# A minibinder against a universal stress protein

The target is a universal stress protein from Actinomycetes. Its binding site consists of an exposed β-strand edge near the C-terminus and the helices on either side.

Target sequence: MAGKPQTVIAGIDGSEESGNALRWAAEYVQRVGGIVHAITVWSQPVQFGYRLPTPDAELETRARNSLETITEPVKAAYPDVDIRPRLVRGQIIDEFVGLTEQADLLVLGNKGHGAFTGMMVGSVALKLVHHAKCPVLVVR

Starting binder, 64 residues: MKEYEGEIENSKGDKAKVLILVPDSKDKKKQNFLLAIEPVDKNKRIFPLDEEEFEKIKKIAKKL

Here is the predicted structure of the unmutated complex.
């Protein structure tokens, strides 16, 4: 009996590590069936002093380009996997917590901060495990 | 937060370091966990888990 189809979220921040997270998610869904949502969350950065903010349209374009750079090679490598790139405006923790309500797994990449001191996870992943509605997988 | 750190071997014989984190339960119906995986072989980009291996990880997390 085949398992139930999975809804998997891969968090994409433009890094090679987030590409590894997406590849992991695609490989998993290829075996078990389902959908991969490749999601970038973007927002206005916090600014100090008197500066004009970067326009939302420019920030969105940067986020879209970054998302496409990561997702296009993976879509080509896994053509039979339903990979759905999405941009979401908002605060990273809040948006991913909400998205996990309809997901079976959240996959994130990690550079391995503190490289020679054992396994390390980033602050985003640590905050998410406290509030996410599905397990969090961190791949390196 | 409760923690497990160890090494696993998949069905292909590849090895990975793992970290399992289980936050203190705020809602015992929705206890969650984080699994971090790092392949031992630095030339590997992906450490795949089959369904049985993933279920084993979930059982370890539930026991923490």
């Amino acid at each position: 009996m085949a398992g139930k189809p999975q809804t998997v979220i891969a968090g994409i921040d433009g890094s090679e590590e987030s590409g590894n997270a997406l590849r992991w998610a695609a490989e998993y869904v290829q075996r078990v069936g389902g959908i991969v949502h490749a999601i970038t969350v973007w927002s206005q950065p916090v600014q100090f002093g008197y500066r004009l903010p970067t326009p939302d349209a420019e920030l969105e374009t940067r986020a879209r380009n970054s998302l496409e750079t990561i997702t296009e090679p993976v879509k080509a490598a896994y053509p039979d996997v339903d990979i759905r790139p999405r941009l979401v405006r908002g605060q990273i923790i809040d948006e991913f917590v909400g998205l996990t309500e309809q997901a079976d797994l959240l996959v994130l990449g990690n550079k391995g901060h503190g490289a020679f001191t054992g396994m390390m996870v980033g602050s985003v992943a640590l905050k998410l495990v406290h509030h996410a509605k599905c397990p969090v997988l961190v791949v390196r | 937060m409760k923690e497990y750190e160890g090494e696993i071997e998949n069905s292909k014989g590849d090895k990975a370091k793992v970290l399992i984190l289980v936050p203190d339960s705020k809602d015992k119906k929705k206890q969650n966990f984080l699994l971090a995986i790092e392949p031992v072989d630095k030339n590997k980009r992906i450490f795949p888990l089959d369904e049985e291996e993933f279920e084993k990880i979930k059982k370890i997390a539930k026991k923490l």

In the starting model, the binder's third strand pairs with target residues V136 to R140, while binder loops reach toward the helices bearing target W24 and V129. All structures here are computer-generated, and every effect on binding is predicted from them rather than measured. Each mutant is made from, and compared with, the best design so far, called the baseline.

## The loops and the paired strand

With Q31→K + R45→K in place, the target is predicted to be engaged better than by the starting design. Binder R45 lies close to target R23, an unfavorable pairing of positive charges, whereas K45 forms a salt bridge with target E16. Binder loop position 31 has no lasting contact in either form. Trading repulsion for attraction is a plausible cause, although neither mutation is tested alone. Both enter the baseline.

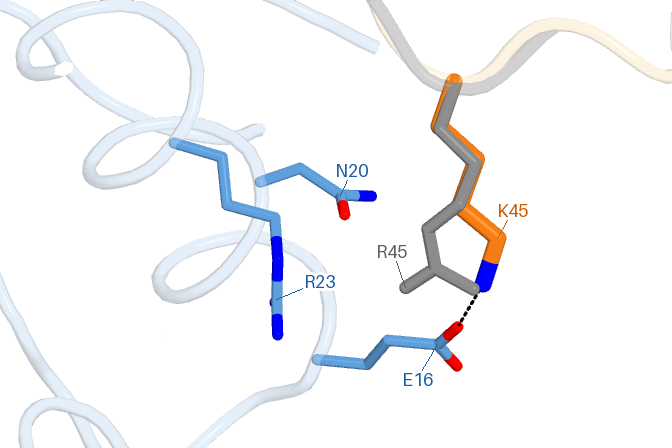
Binder R45→K beside target E16, N20 and R23, with the old side chain in gray, the new one in orange and target residues in blue. Throughout, dashed lines are the polar contacts of just the one model drawn; the text goes by what most predictions agree on, which may be fewer bonds.

Taken together, L21→P + E38→S appear to strongly disfavor binding in the model. Binder L21, in the second strand, grazes target V121, L126 and V129, and binder E38, in the third, rests against target R140 in a salt bridge. The mutant cannot be placed reliably on the target. Proline may disrupt the strand and serine cannot keep the charge pair, but their effects are not separable.

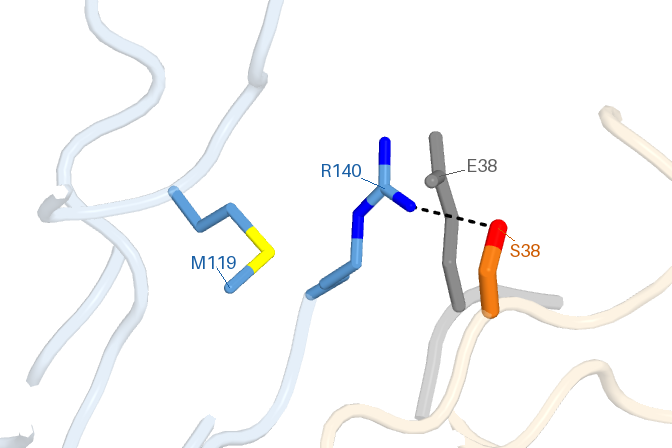
Binder E38→S with target M119 and R140.

## The helix and the face of the sheet

The E51→Y mutant roughly keeps its predicted affinity. In the binder's helix, E51 lies against target M1, while the tyrosine meets target G3, and binder P48 gains contact with target R31. Exchanging one contact at the target's N-terminus for another seems to matter little, and the baseline keeps E51.

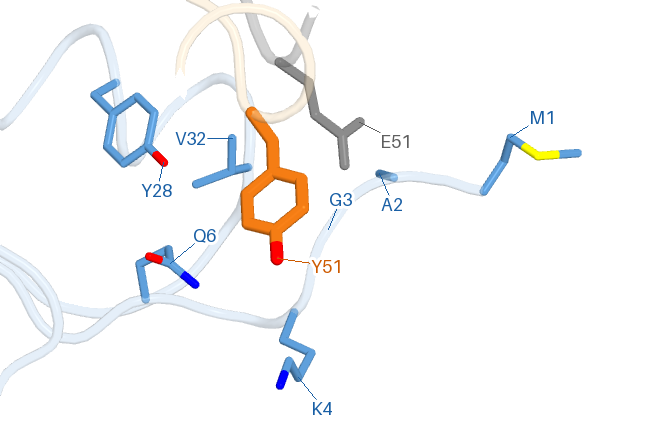
Binder E51→Y near target M1, G3, Y28 and V32.

The computed affinity of L19→F + A36→W, set against the baseline, comes out far behind. Binder position 19, in the second strand, swaps light contact with target M119 and V121 for light contact with F116. In the third strand, binder A36 only brushes target V121 and V138, whereas tryptophan presses on both and on N110 and G112. Meanwhile, binder I37 loses its backbone hydrogen bond to target R140, suggesting that the added bulk pries open the end of the strand pair.

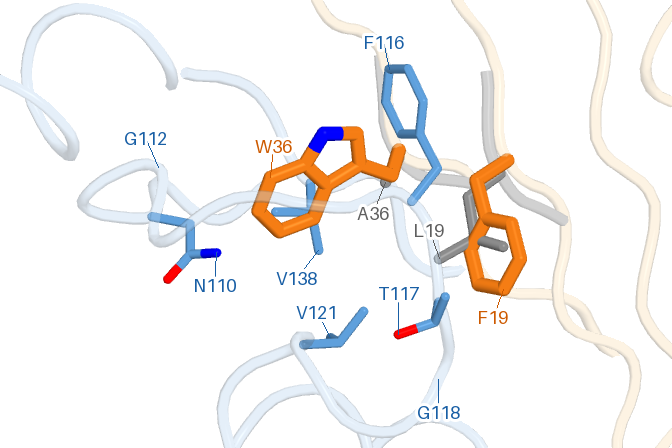
Binder L19→F + A36→W among target N110, G112, F116, V121 and V138.

If the binder undergoes E51→W, its complex is expected to form less readily. The contact with target M1 goes, and tryptophan finds no steady partner. Binder K17 and A36 gain contacts with target F116 and M119, respectively, but binder K12 comes near the like charge of target R31. That repulsion, or the exposed ring, may account for the loss.

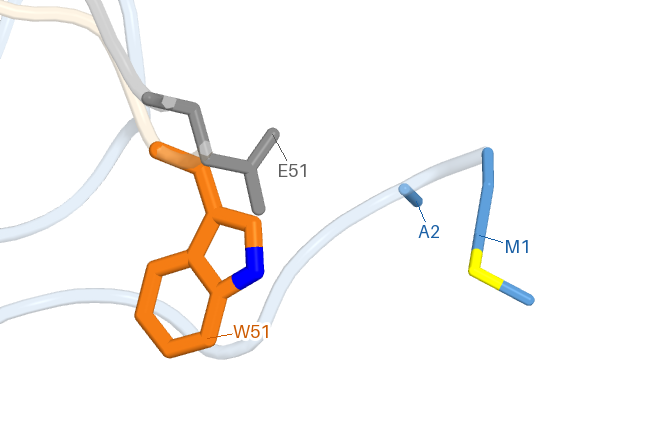
Binder E51→W with target M1 and A2.

Next to the baseline, the E51→D mutant is predicted to bind about equally well, and it is not adopted. The shorter acid also gives up target M1, while binder K17 gains contact with target F116. Losing M1 is therefore unlikely to explain the tryptophan result by itself.

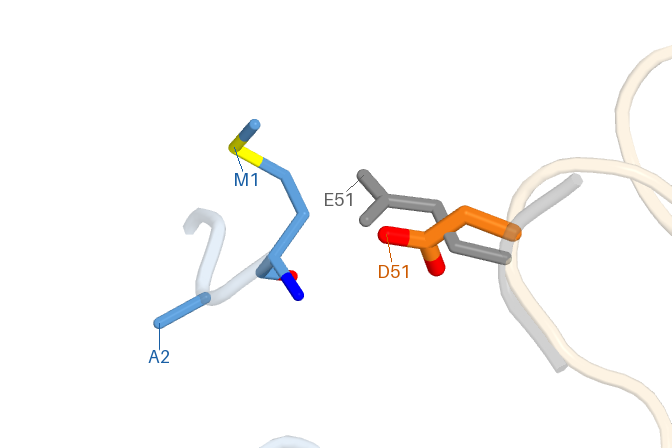
Binder E51→D with target M1 and A2.

## The third strand and its neighbors

With L34→Y in place, modelled engagement of the target is far worse. Binder L34 sits among target A125, V129, V136 and V138, a nonpolar patch between helix and strand. The mutant yields no dependable bound arrangement, so its contacts are unknown. Tyrosine is probably too large here, and its hydroxyl would be costly to bury.

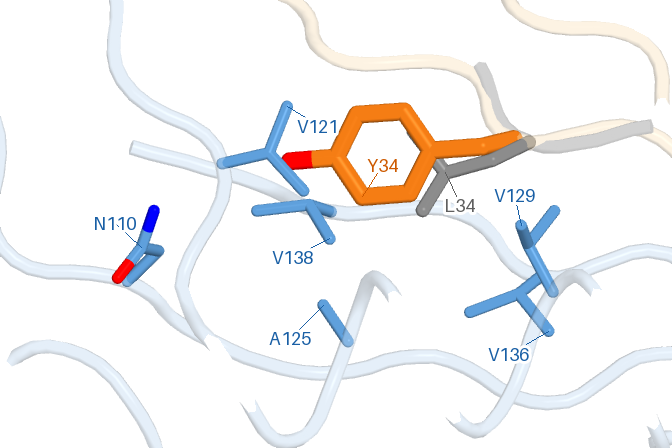
Binder L34→Y amid target A125, V129, V136 and V138.

As a pair, P23→Y + E38→W are predicted to disfavor binding strongly. In the binder loop, tyrosine keeps proline's contacts with target V129 and H130. Binder W38 spreads over target N110, M119, V138 and R140 but cannot form the salt bridge. Binder M1 also leaves target H130, and the backbone bond from binder I37 to target R140 breaks. As in the mutant containing A36→W, broader side-chain contact seems a poor exchange for strand pairing.

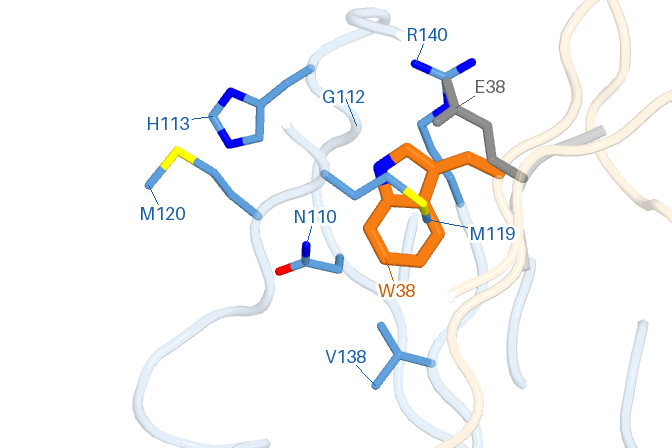
Binder E38→W with target N110, M119, V138 and R140.

The K17→M + N32→Y mutant loses predicted affinity. Binder position 17, in the second strand, has no stable contact before or after. Binder N32, in the loop leading into the third strand, hydrogen-bonds to the backbone of target V129, A132 and C134. Tyrosine instead bonds to the backbone of target K133 and lies across K133, C134 and P135, and binder F54 loses target L105. The compact amide probably suits this stretch of backbone better, though the two mutations are not separated.

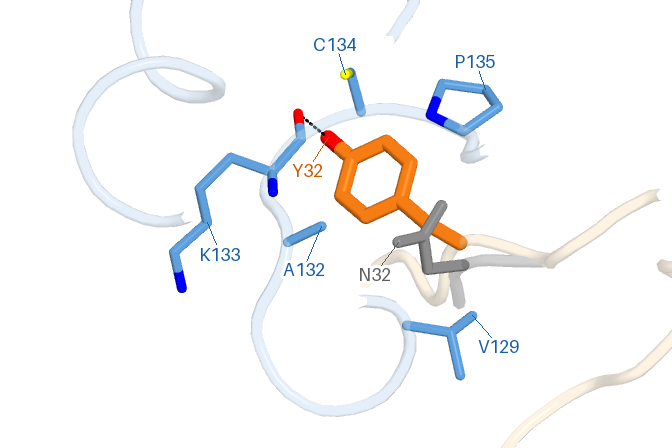
Binder N32→Y beside target V129 and A132 to P135.

Set against the baseline, P39→E comes out behind in computed affinity. Binder P39, toward the end of the third strand, lightly touches target R140. Glutamate might seem a natural partner for that arginine, yet it makes no persistent contact. The loss of proline's backbone restraint may contribute.

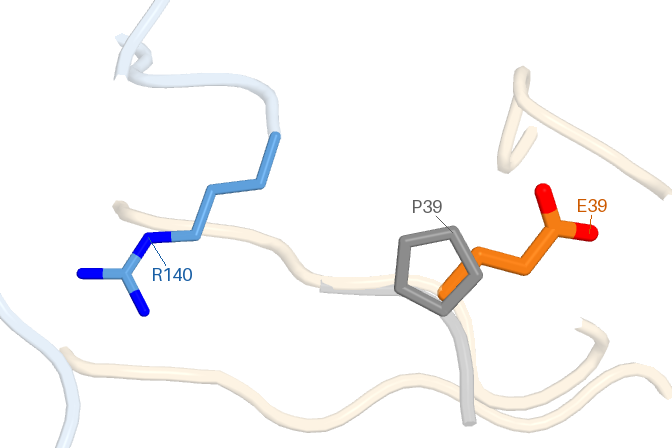
Binder P39→E with target R140.

If the binder undergoes L19→A, the complex is expected to form about as readily. Leucine only skims target M119 and V121, and alanine settles against M119. Binder K17, I46 and P48 gain contacts with target F116, N20 and E27, respectively, while binder M1 loses target H130. A large side chain seems unnecessary here, but the baseline retains leucine and still carries only Q31→K + R45→K.

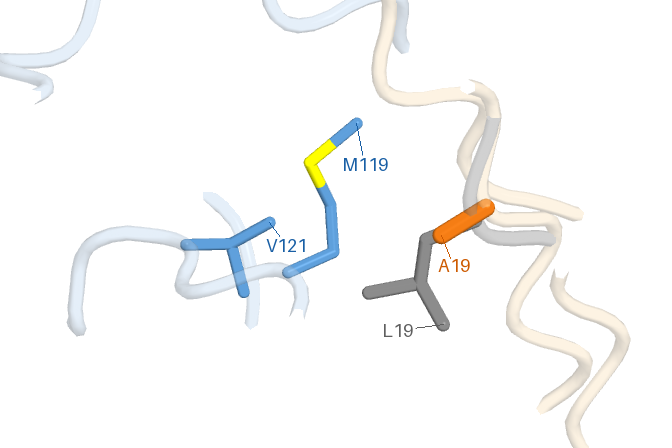
Binder L19→A with target M119 and V121.

## The rim of the interface

Next to the baseline, the E55→I mutant binds better in the prediction, and it is carried forward. Neither residue at this binder helix position contacts the target steadily, and binder F54 loses its contact with target L105. The contacts do not explain the gain, which might arise within the binder itself.

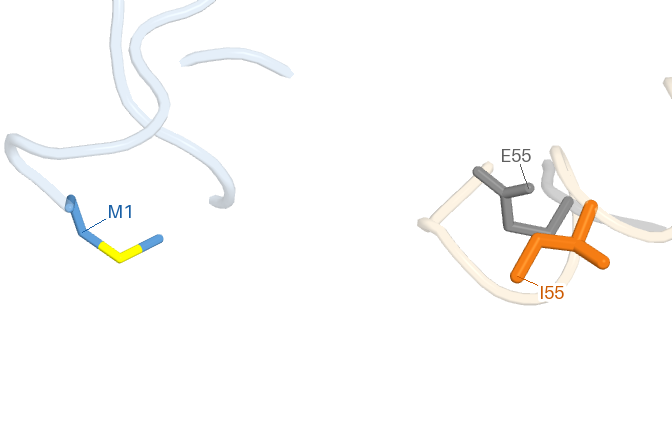
Binder E55→I with target M1.

With K26→R in place, the target is predicted to be engaged less well than by the new baseline. This binder loop position makes no lasting contact with either side chain. Binder F54 regains target L105, but binder N32 loses its bonds to target A132 and C134, and binder L34 loses target V136. A conservative mutation may thus act indirectly, perhaps by shifting the loop that leads into the paired strand.

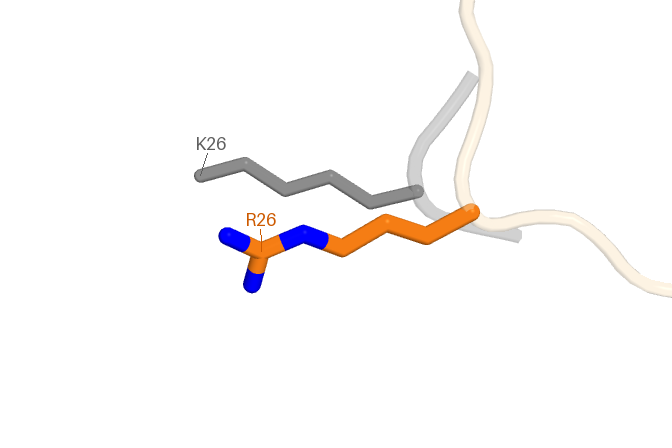
Binder K26→R, with no target residue near enough to be drawn.

Taken together, F47→V + F54→M appear to favor binding in the model, and both join the baseline. Binder loop residue 47 hydrogen-bonds to target W24 through its backbone, so valine preserves the bond. In the helix, binder M54 rests on target Y28 as phenylalanine does. Binder I46 gains contact with target N20 and binder P48 with target E27, while binder L49 loses a backbone hydrogen bond to target R31. Smaller side chains may let the loop settle along the target helix, but neither mutation can be credited alone.

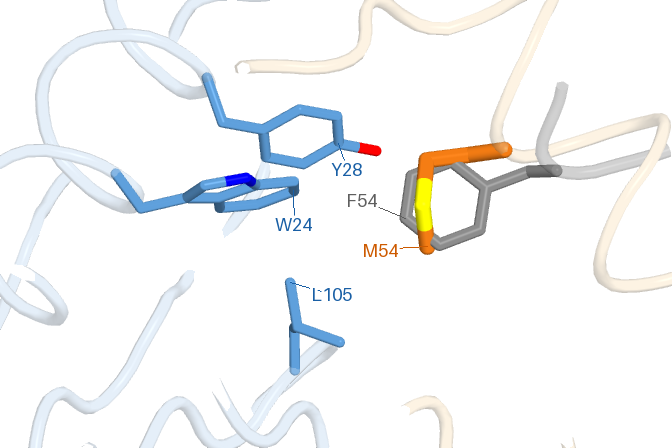
Binder F54→M among target W24, Y28 and L105.

## The nonpolar patch and the flanking loops

The L34→F mutant suffers a large loss of predicted affinity. Phenylalanine keeps leucine's partners and adds target V121. However, binder P23 loses target H130, and binder N32 now touches target C134 without hydrogen-bonding to it. Since tyrosine also fares badly, ring size or shape is a likelier shared cause than the hydroxyl.

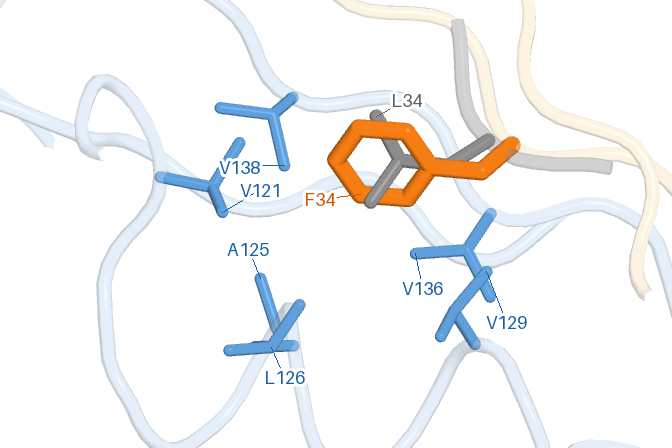
Binder L34→F amid target V121, A125, V129, V136 and V138.

The computed affinity of N32→W + L49→K falls far behind that of the baseline. Binder N32 bonds to the backbone of target V129, A132 and C134, and binder L49 lies against target W24. No trustworthy placement emerges for the mutant. Tryptophan cannot reproduce the amide's bonding, and lysine puts a charge at a nonpolar contact, so either could be responsible.

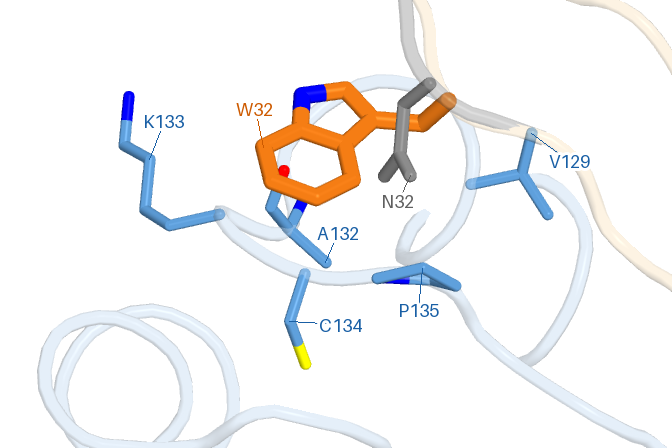
Binder N32→W beside target V129 and A132 to P135.

## The interface as a whole

The best design carries Q31→K + R45→K + F47→V + F54→M + E55→I. It is predicted to bind far better than the starting design, and its interface is modelled with confidence.

Final binder sequence: MKEYEGEIENSKGDKAKVLILVPDSKDKKKKNFLLAIEPVDKNKKIVPLDEEEMIKIKKIAKKL

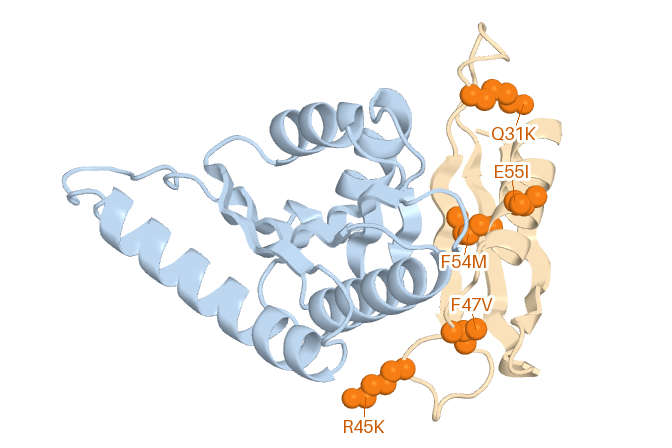
The final complex, with the target in pale blue, the binder in pale orange and the mutated side chains as orange spheres.

The predictions favor a binder that extends the target's sheet, with the backbones of binder F33, L35 and I37 bonded to target V136, V138 and R140. Around that strand, they favor leucine at binder position 34 for the nonpolar patch and, on the evidence of double mutants, a small amide at 32 and a small residue at 36. Binder P23 stays against target V129 and H130, and binder E38 against target R140.

Along the target helix from N20 to Y28, the favored binder offers moderately sized nonpolar residues: I46, V47, P48, L49 and M54. Avoiding like charges may help, but the salt bridges of binder E38 and K45 do not persist in the final model, so charge pairing seems secondary. Above all, the predictions argue against aromatic bulk that adds contact while displacing hydrogen bonds to the target's backbone.